Researcher: The target is an antibiotic biosynthesis monooxygenase from Pseudomonas, and the site spans a helical stretch and the strand that follows it. The binder is an 84-residue minibinder.

Target sequence: MIDVVVEIACQPGRRQQVLDAVLANQARVQAEVGCLAYRPLVDVAAGLPEQQQDGDGLVVLEQWQSLKHRQAHLASPHMLDFQRDTGEWIQQVRLRVLASP

Starting binder: GRYFSPDEDFYLLILGFTFVDKNGKEYILQFYAPIPDEEYSDEVVQEVKDELKDFLFRFIERRGVELPDDYEISEKTSLFSIKN

How do they meet?

Modeller: The binder's second strand pairs with the target's backbone at Gln91 and Val93, while nearby side chains rest on the target's helices. All structures and outcomes here are computed, so experiments might show something different. Each candidate edits the parent sequence, meaning the best binder so far.

Researcher: If p.Leu29Phe and p.Gln30Asp are the only differences, does predicted binding stay the same?

Modeller: No, it falls sharply. In the parent's second strand, Leu29 rests against target Ile90 and Gln91, and Gln30 grazes target Gln83, Val93 and Leu95. The candidate cannot be placed reliably, so contacts cannot show whether bulk or charge is responsible.

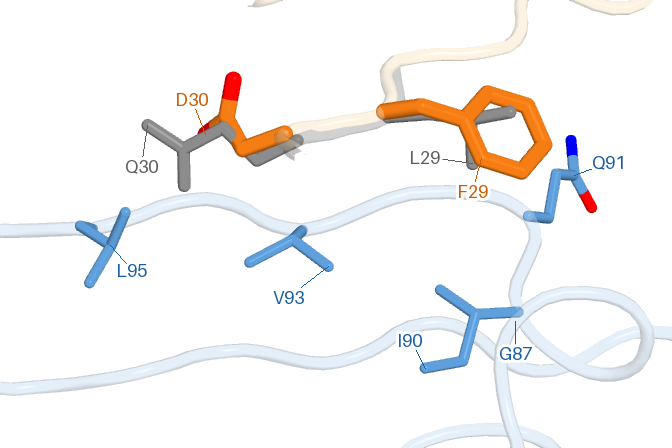
Edits p.Leu29Phe and p.Gln30Asp are laid onto the parent's pose, with old side chains gray, new ones orange, and target residues including Ile90, Gln91 and Val93 blue. Dashes in these pictures mark polar contacts in a single prediction; the discussion ignores those that don't recur across predictions.

Researcher: Is the candidate with p.Leu12Asn and p.Asn84Asp predicted to be a poorer binder?

Modeller: Yes, far poorer. Leu12, in the binder's first strand, packs against target Gln71 and Leu74; asparagine trades that for a hydrogen bond to the Gln71 backbone. The binder's last residue also loses its hydrogen bond to target Lys68. Lost nonpolar packing is a plausible cause, though either edit could contribute.

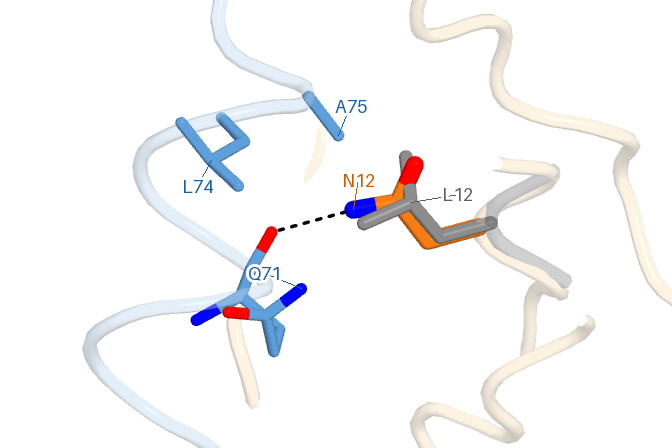
Edit p.Leu12Asn is shown with target Gln71, Leu74 and Ala75.

Researcher: Is p.Ile28Thr expected to harm binding?

Modeller: Yes, severely. Threonine keeps the backbone pairing with target Gln91 and Val93 and still touches Gln92. However, binder Glu26 loses its salt bridge to target Arg94 and its backbone hydrogen bond to Gln92. A smaller, more polar side chain may support this stretch of strand less well.

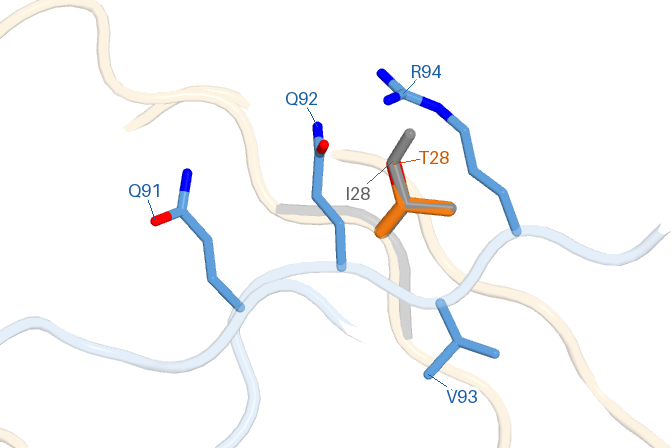
Edit p.Ile28Thr appears beside target Gln91, Gln92, Val93 and Arg94.

Researcher: True or false: p.Ile28Leu with p.Tyr32Trp is predicted to favor binding.

Modeller: True, and this becomes the parent sequence. Binder Leu28 keeps the strand pairing and also reaches target Arg94, although binder Glu26 loses its salt bridge there. Farther along the strand, Trp32 retains target Leu74 and Gln83, exchanges Leu80 for Met79, and adds a hydrogen bond to the Leu74 backbone. Its broad ring and NH donor seem suited to this helical surface, but the credit cannot be divided between the edits.

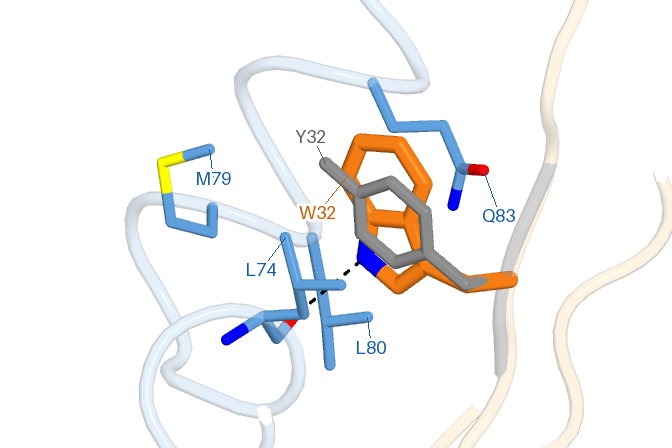
Edit p.Tyr32Trp is shown among target Leu74, Met79, Leu80 and Gln83.

Researcher: With only p.Leu12Gln and p.Phe80His added, does modelled binding hold steady?

Modeller: No, it drops steeply. Binder Gln12 hydrogen-bonds to the backbone of target Gln71 but gives up leucine's packing against Gln71 and Leu74. In the binder's third strand, His80 only skims Gln71, where phenylalanine rests against it. Again, a polar contact seems a poor replacement for nonpolar packing.

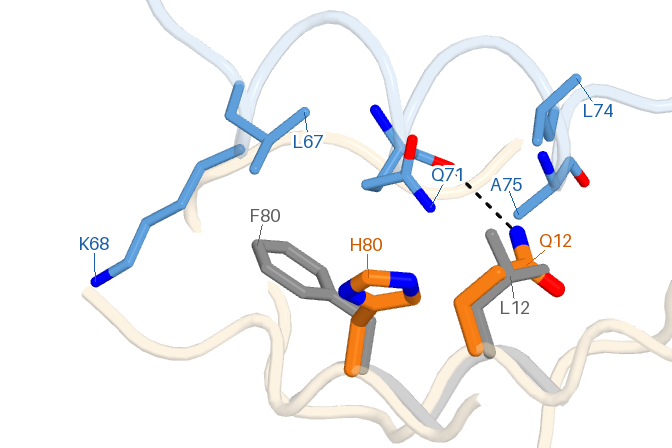
Edits p.Leu12Gln and p.Phe80His appear with target Lys68, Gln71 and Leu74.

Researcher: Does p.Pro34Tyr make a poorer binder in the predictions?

Modeller: Yes, a poorer one. Either residue at this second-strand position lies against target Ala75 and Leu80, so the local contacts explain little. Binder Tyr3 loses touch with target Pro77, which may mean the larger ring disturbs the binder's nearby loop.

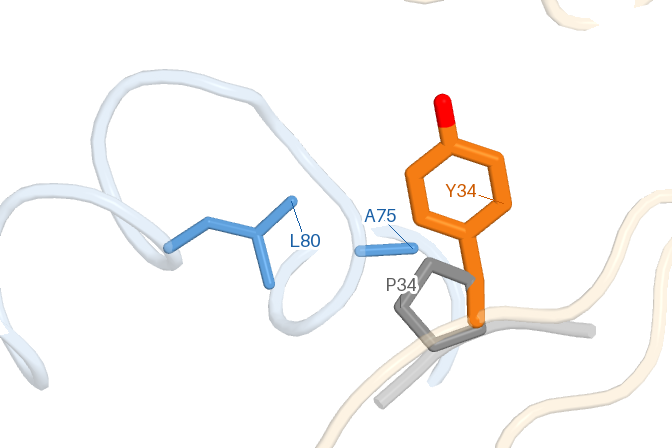
Edit p.Pro34Tyr is shown beside target Ala75 and Leu80.

Researcher: Are p.Phe4Val and p.Phe59Asn likely to harm binding?

Modeller: No, they are predicted to help, and both enter the parent sequence. In the binder's helix, Asn59 keeps phenylalanine's contacts with target Gly87 and Glu88 and adds a hydrogen bond to the Glu88 backbone. Binder Phe55 and Arg62 gain packing against target Arg84 and Glu88, respectively. The helix may settle more comfortably, though loop residue 4, peripheral before and after, could also contribute.

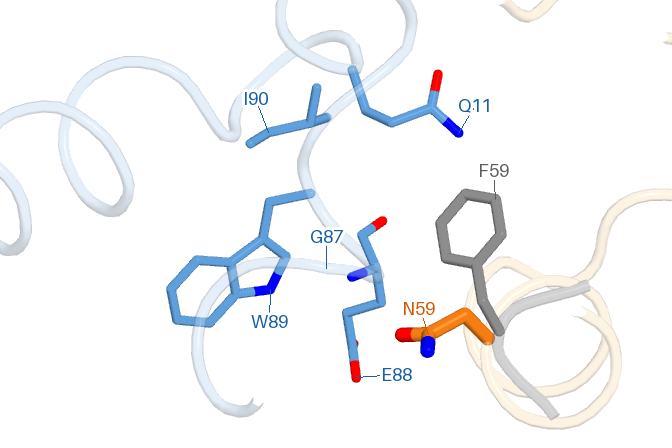
Edit p.Phe59Asn appears with target Gly87, Glu88 and Ile90.

Researcher: True or false: p.Tyr3Lys with p.Leu29Ile favors computed binding.

Modeller: False; it is about the same, so the parent sequence stays. Binder Lys3 loses tyrosine's contacts with target Pro77, Leu80 and Asp81, and binder Ile29 only brushes target Ile90 and Gln91. The contacts do not explain why these losses cost so little.

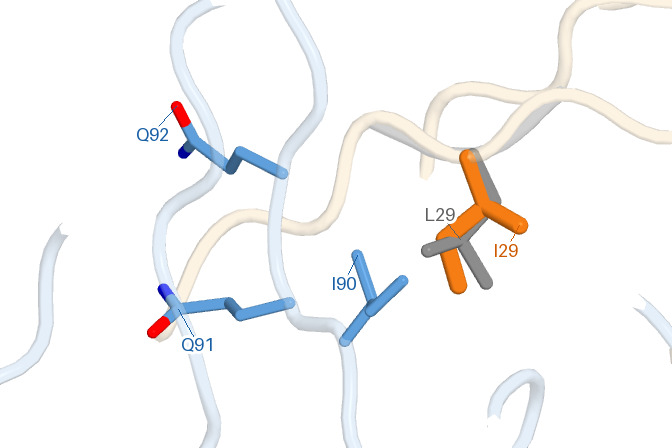
Edit p.Leu29Ile is shown with target Ile90, Gln91 and Gln92.

Researcher: If p.Asn59Leu and p.Arg62Lys are the only changes, is predicted binding the same?

Modeller: Yes, roughly, and neither is kept. Binder Leu59 still lies against target Gly87 and Glu88 without the hydrogen bond, while Lys62 on the same helix forms a salt bridge to Glu88. Either that bridge compensates or the hydrogen bond matters little.

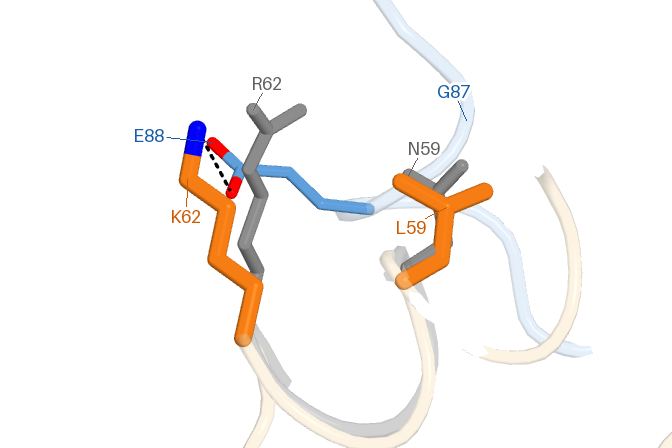
Edits p.Asn59Leu and p.Arg62Lys appear beside target Gly87 and Glu88.

Researcher: Is the candidate with p.Lys25Gln and p.Arg62Pro expected to bind more poorly?

Modeller: No, about equally, and the parent sequence stands. Binder Gln25 stays against target Gln91 but lacks lysine's hydrogen bond to Gln11. Neighboring Glu26 regains its salt bridge to target Arg94 and loses a backbone hydrogen bond to Gln91. Binder Pro62 still touches target Glu88 and seems tolerated, although proline often disrupts helices.

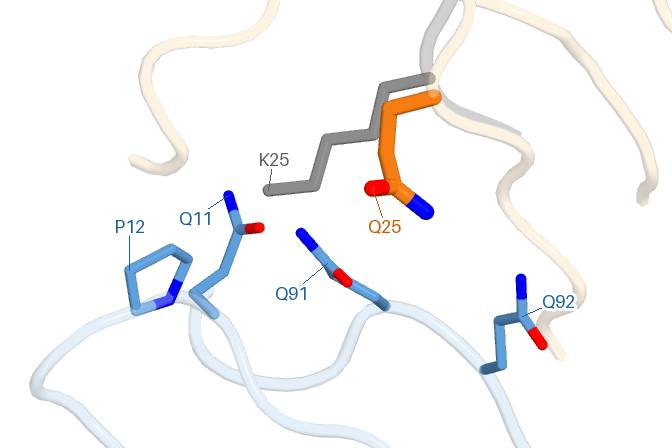
Edit p.Lys25Gln is shown near target Gln11, Pro12 and Gln91.

Researcher: Are p.Leu12Tyr and p.Arg62His predicted to harm binding?

Modeller: Yes, greatly. Both residues keep their packing and add hydrogen bonds, Tyr12 to target Gln71 and His62 to target Glu88. But binder Trp32 loses target Met79, and binder Phe80 loses Gln71. The bulky tyrosine may crowd its neighbors, though histidine's share is unknown.

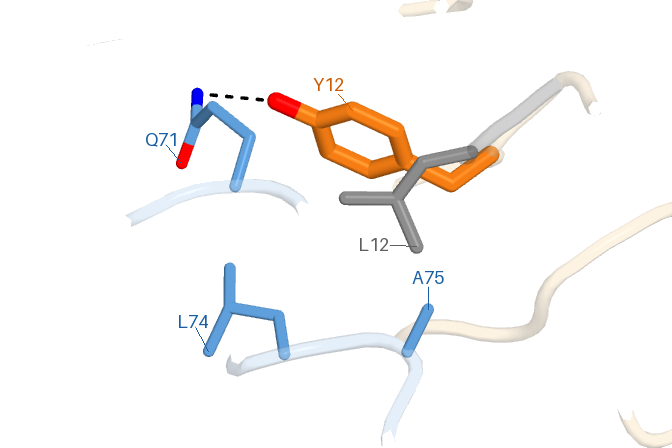
Edit p.Leu12Tyr appears with target Gln71, Leu74 and Ala75.

Researcher: True or false: p.Tyr40Met with p.Arg62Lys is expected to favor binding.

Modeller: False; it is essentially unaffected, and neither carries forward. Binder loop residue 40 has no lasting contact with the target in either form. Lysine at 62 rests against target Glu88 as arginine does, preserving a long, positively charged side chain.

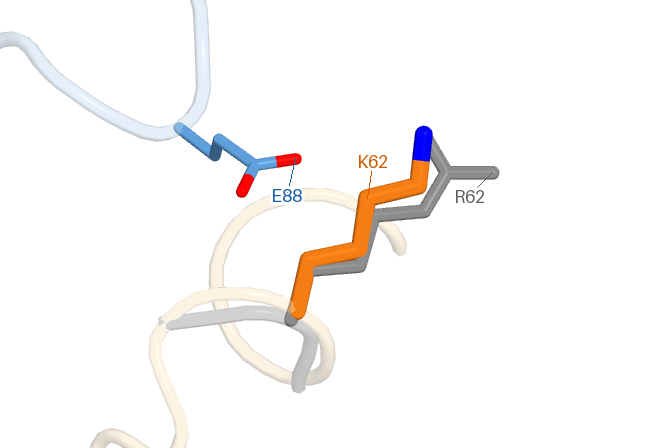
Edit p.Arg62Lys is shown beside target Glu88.

Researcher: With p.Leu28Arg and p.Leu29Tyr as the only differences, is computed binding unchanged?

Modeller: No, it decreases. Binder Arg28 maintains the strand pairing but puts a positive charge near target Arg94. Binder Tyr29 gains a hydrogen bond to the backbone of target Ile90 while losing leucine's contact with Gln91. Charge repulsion, lost packing or both could explain the decline.

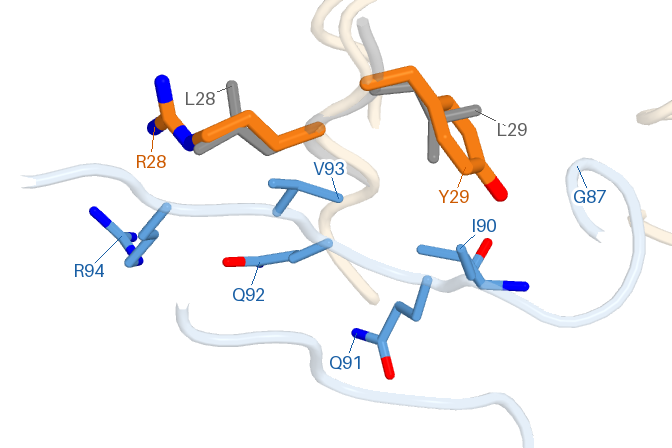
Edits p.Leu28Arg and p.Leu29Tyr appear with target Ile90, Gln91 and Arg94.

Researcher: Do p.Leu28Asn and p.Phe31His give a poorer predicted binder?

Modeller: Yes, much poorer. Binder Asn28 keeps the pairing and adds a hydrogen bond to the backbone of target Val93, but no longer reaches Arg94. His31, on the same strand, adds a hydrogen bond to the existing contact with target Gln83. Elsewhere, packing against target Ile90 and Gly87 is lost. As with threonine, a short polar residue may suit position 28 badly, although this pair does not isolate it.

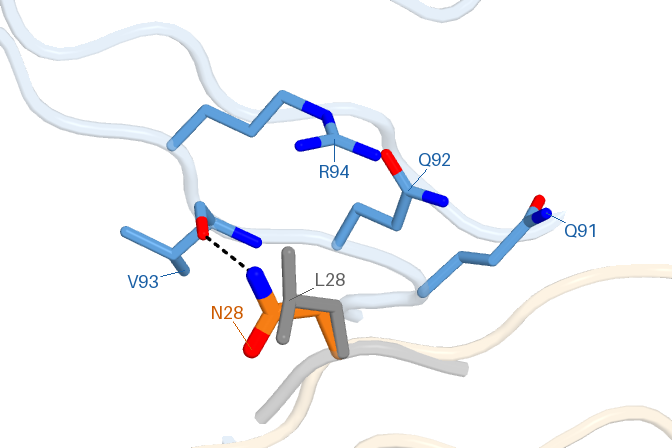
Edit p.Leu28Asn is shown along target Gln91, Gln92, Val93 and Arg94.

Researcher: Are p.Ile14Gln and p.Asn59Trp likely to be harmful?

Modeller: Yes, predicted binding weakens. In the binder's first strand, Gln14 hydrogen-bonds to target Gln71, which isoleucine hardly reaches. Binder Trp59 bonds to the backbone of target Gly87 instead of Glu88, while its helix neighbors Phe55 and Arg62 lose their packing against the target. The large ring may displace the helix, or glutamine may unsettle the sheet.

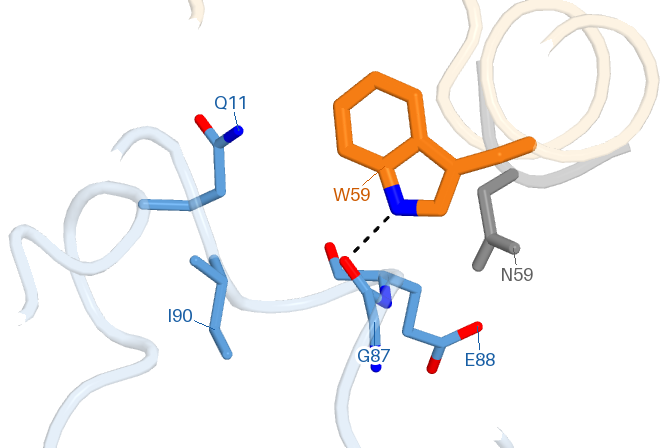
Edit p.Asn59Trp appears with target Gln11, Gly87 and Glu88.

Researcher: True or false: p.Trp32Pro with p.Asn59Leu favors modelled binding.

Modeller: False; it strongly disfavors it, and no dependable bound arrangement emerges. Leu59 is tolerated in an earlier candidate, so suspicion falls on proline. It lacks both the ring that covers target Leu74, Met79 and Gln83 and a backbone NH for hydrogen bonding.

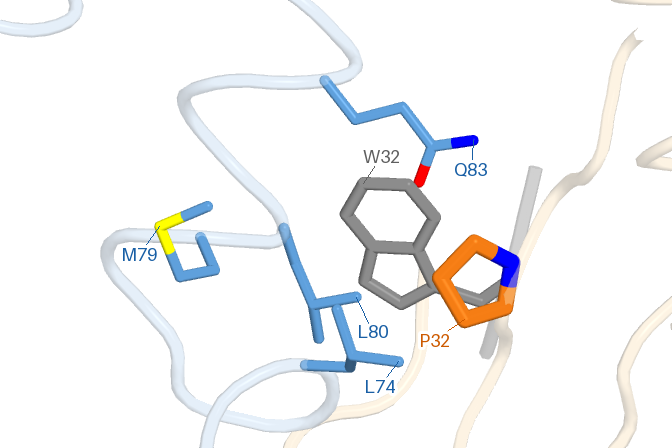
Edit p.Trp32Pro is shown with target Leu74, Met79, Leu80 and Gln83.

Researcher: If p.Arg63Met is the only difference, does predicted binding remain the same?

Modeller: No, it increases, and the edit joins the parent sequence. Arg63 in the binder's helix hydrogen-bonds to the backbone of target Gly87, Glu88 and Ile90. Methionine gives up those bonds, stays against Glu88 and adds packing against target Gln11. A flexible, uncharged side chain may fit better because it avoids the cost of stripping water from a charge.

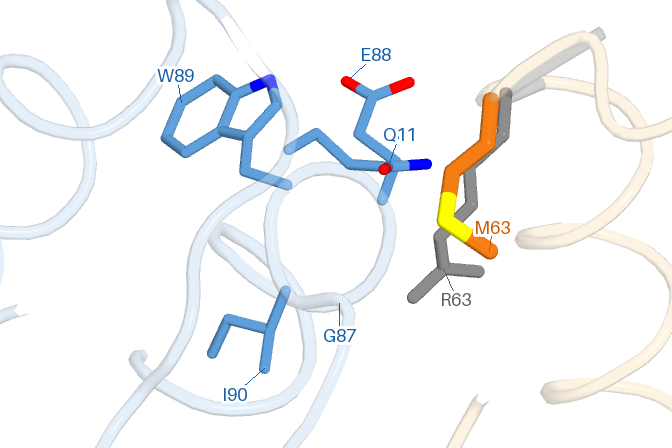
Edit p.Arg63Met appears among target Gln11, Gly87, Glu88 and Ile90.

Researcher: Is the candidate with p.Phe80Trp and p.Lys83Ser predicted to be a poorer binder?

Modeller: No, an equivalent one, and it is not adopted. Binder Trp80 lies against target Leu67 and Gln71, whereas this parent's phenylalanine only grazes Gln71. Binder loop residue 83 loses its backbone hydrogen bond to target Lys68. The gain and loss may cancel, or both may be minor.

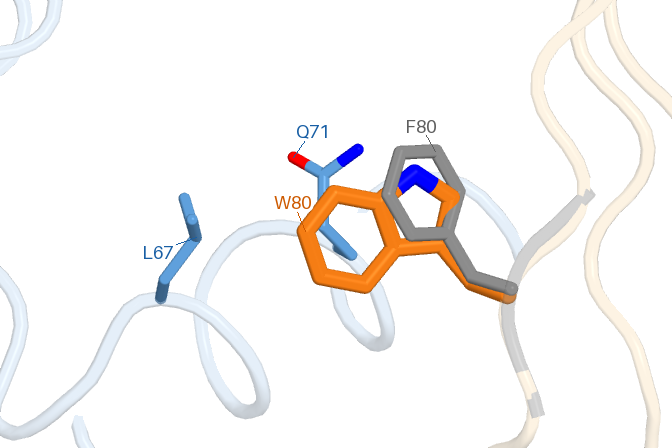
Edit p.Phe80Trp is shown beside target Leu67 and Gln71.

Researcher: Are p.Lys25Asn and p.Trp32Gly expected to harm binding?

Modeller: Yes, severely, and the binder's position becomes too uncertain to assign contacts. In the parent, Lys25 meets target Gln11 and Gln91, and Trp32 covers target Leu74, Met79 and Gln83. Glycine removes that ring and makes the strand more flexible. Since position 25 tolerates glutamine, losing tryptophan is the likelier cause.

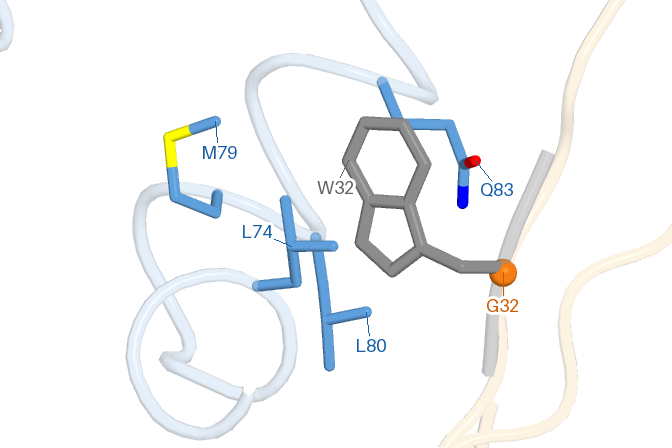
Edit p.Trp32Gly is laid onto the parent's pose beside target Leu74, Met79 and Gln83.

Researcher: Which design is best overall?

Modeller: The one carrying p.Phe4Val, p.Ile28Leu, p.Tyr32Trp, p.Phe59Asn and p.Arg63Met. It is predicted to bind far better than the start, with a confidently modelled interface.

Its sequence is: GRYVSPDEDFYLLILGFTFVDKNGKEYLLQFWAPIPDEEYSDEVVQEVKDELKDFLFRNIERMGVELPDDYEISEKTSLFSIKN

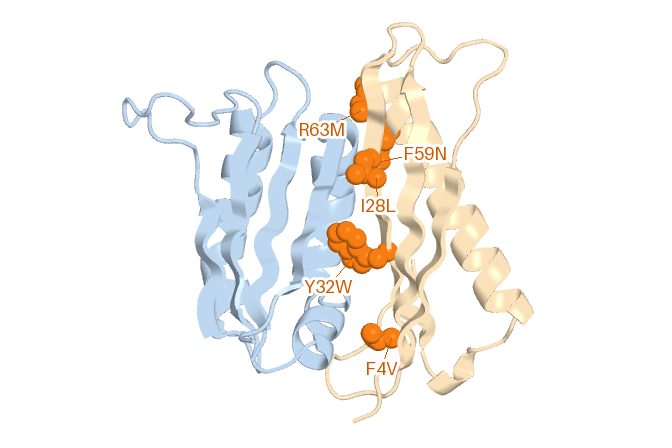
The whole final complex shows the target in pale blue and the binder in pale orange, with side chains that differ from the start as orange spheres.

Researcher: What does this target want from a binder?

Modeller: The predictions favor a binder strand paired with target Gln91 and Val93, carrying leucine at 28, an aliphatic residue at 29, tryptophan at 32 and proline rather than tyrosine at 34. They also favor leucine at binder position 12, against target Gln71 and Leu74. On the helix facing target Gly87 and Glu88, they prefer methionine to arginine at 63, accept asparagine or leucine at 59, and allow some variety at 62. Many of these preferences are inferred from paired edits.

Candidates fare worse in the predictions with polar or bulky residues at binder position 12, short polar or positive ones at 28, aromatic rings at 29, proline or glycine at 32, or tryptophan at 59. Extra hydrogen bonds seldom appear to make up for the loss of well-fitted nonpolar packing.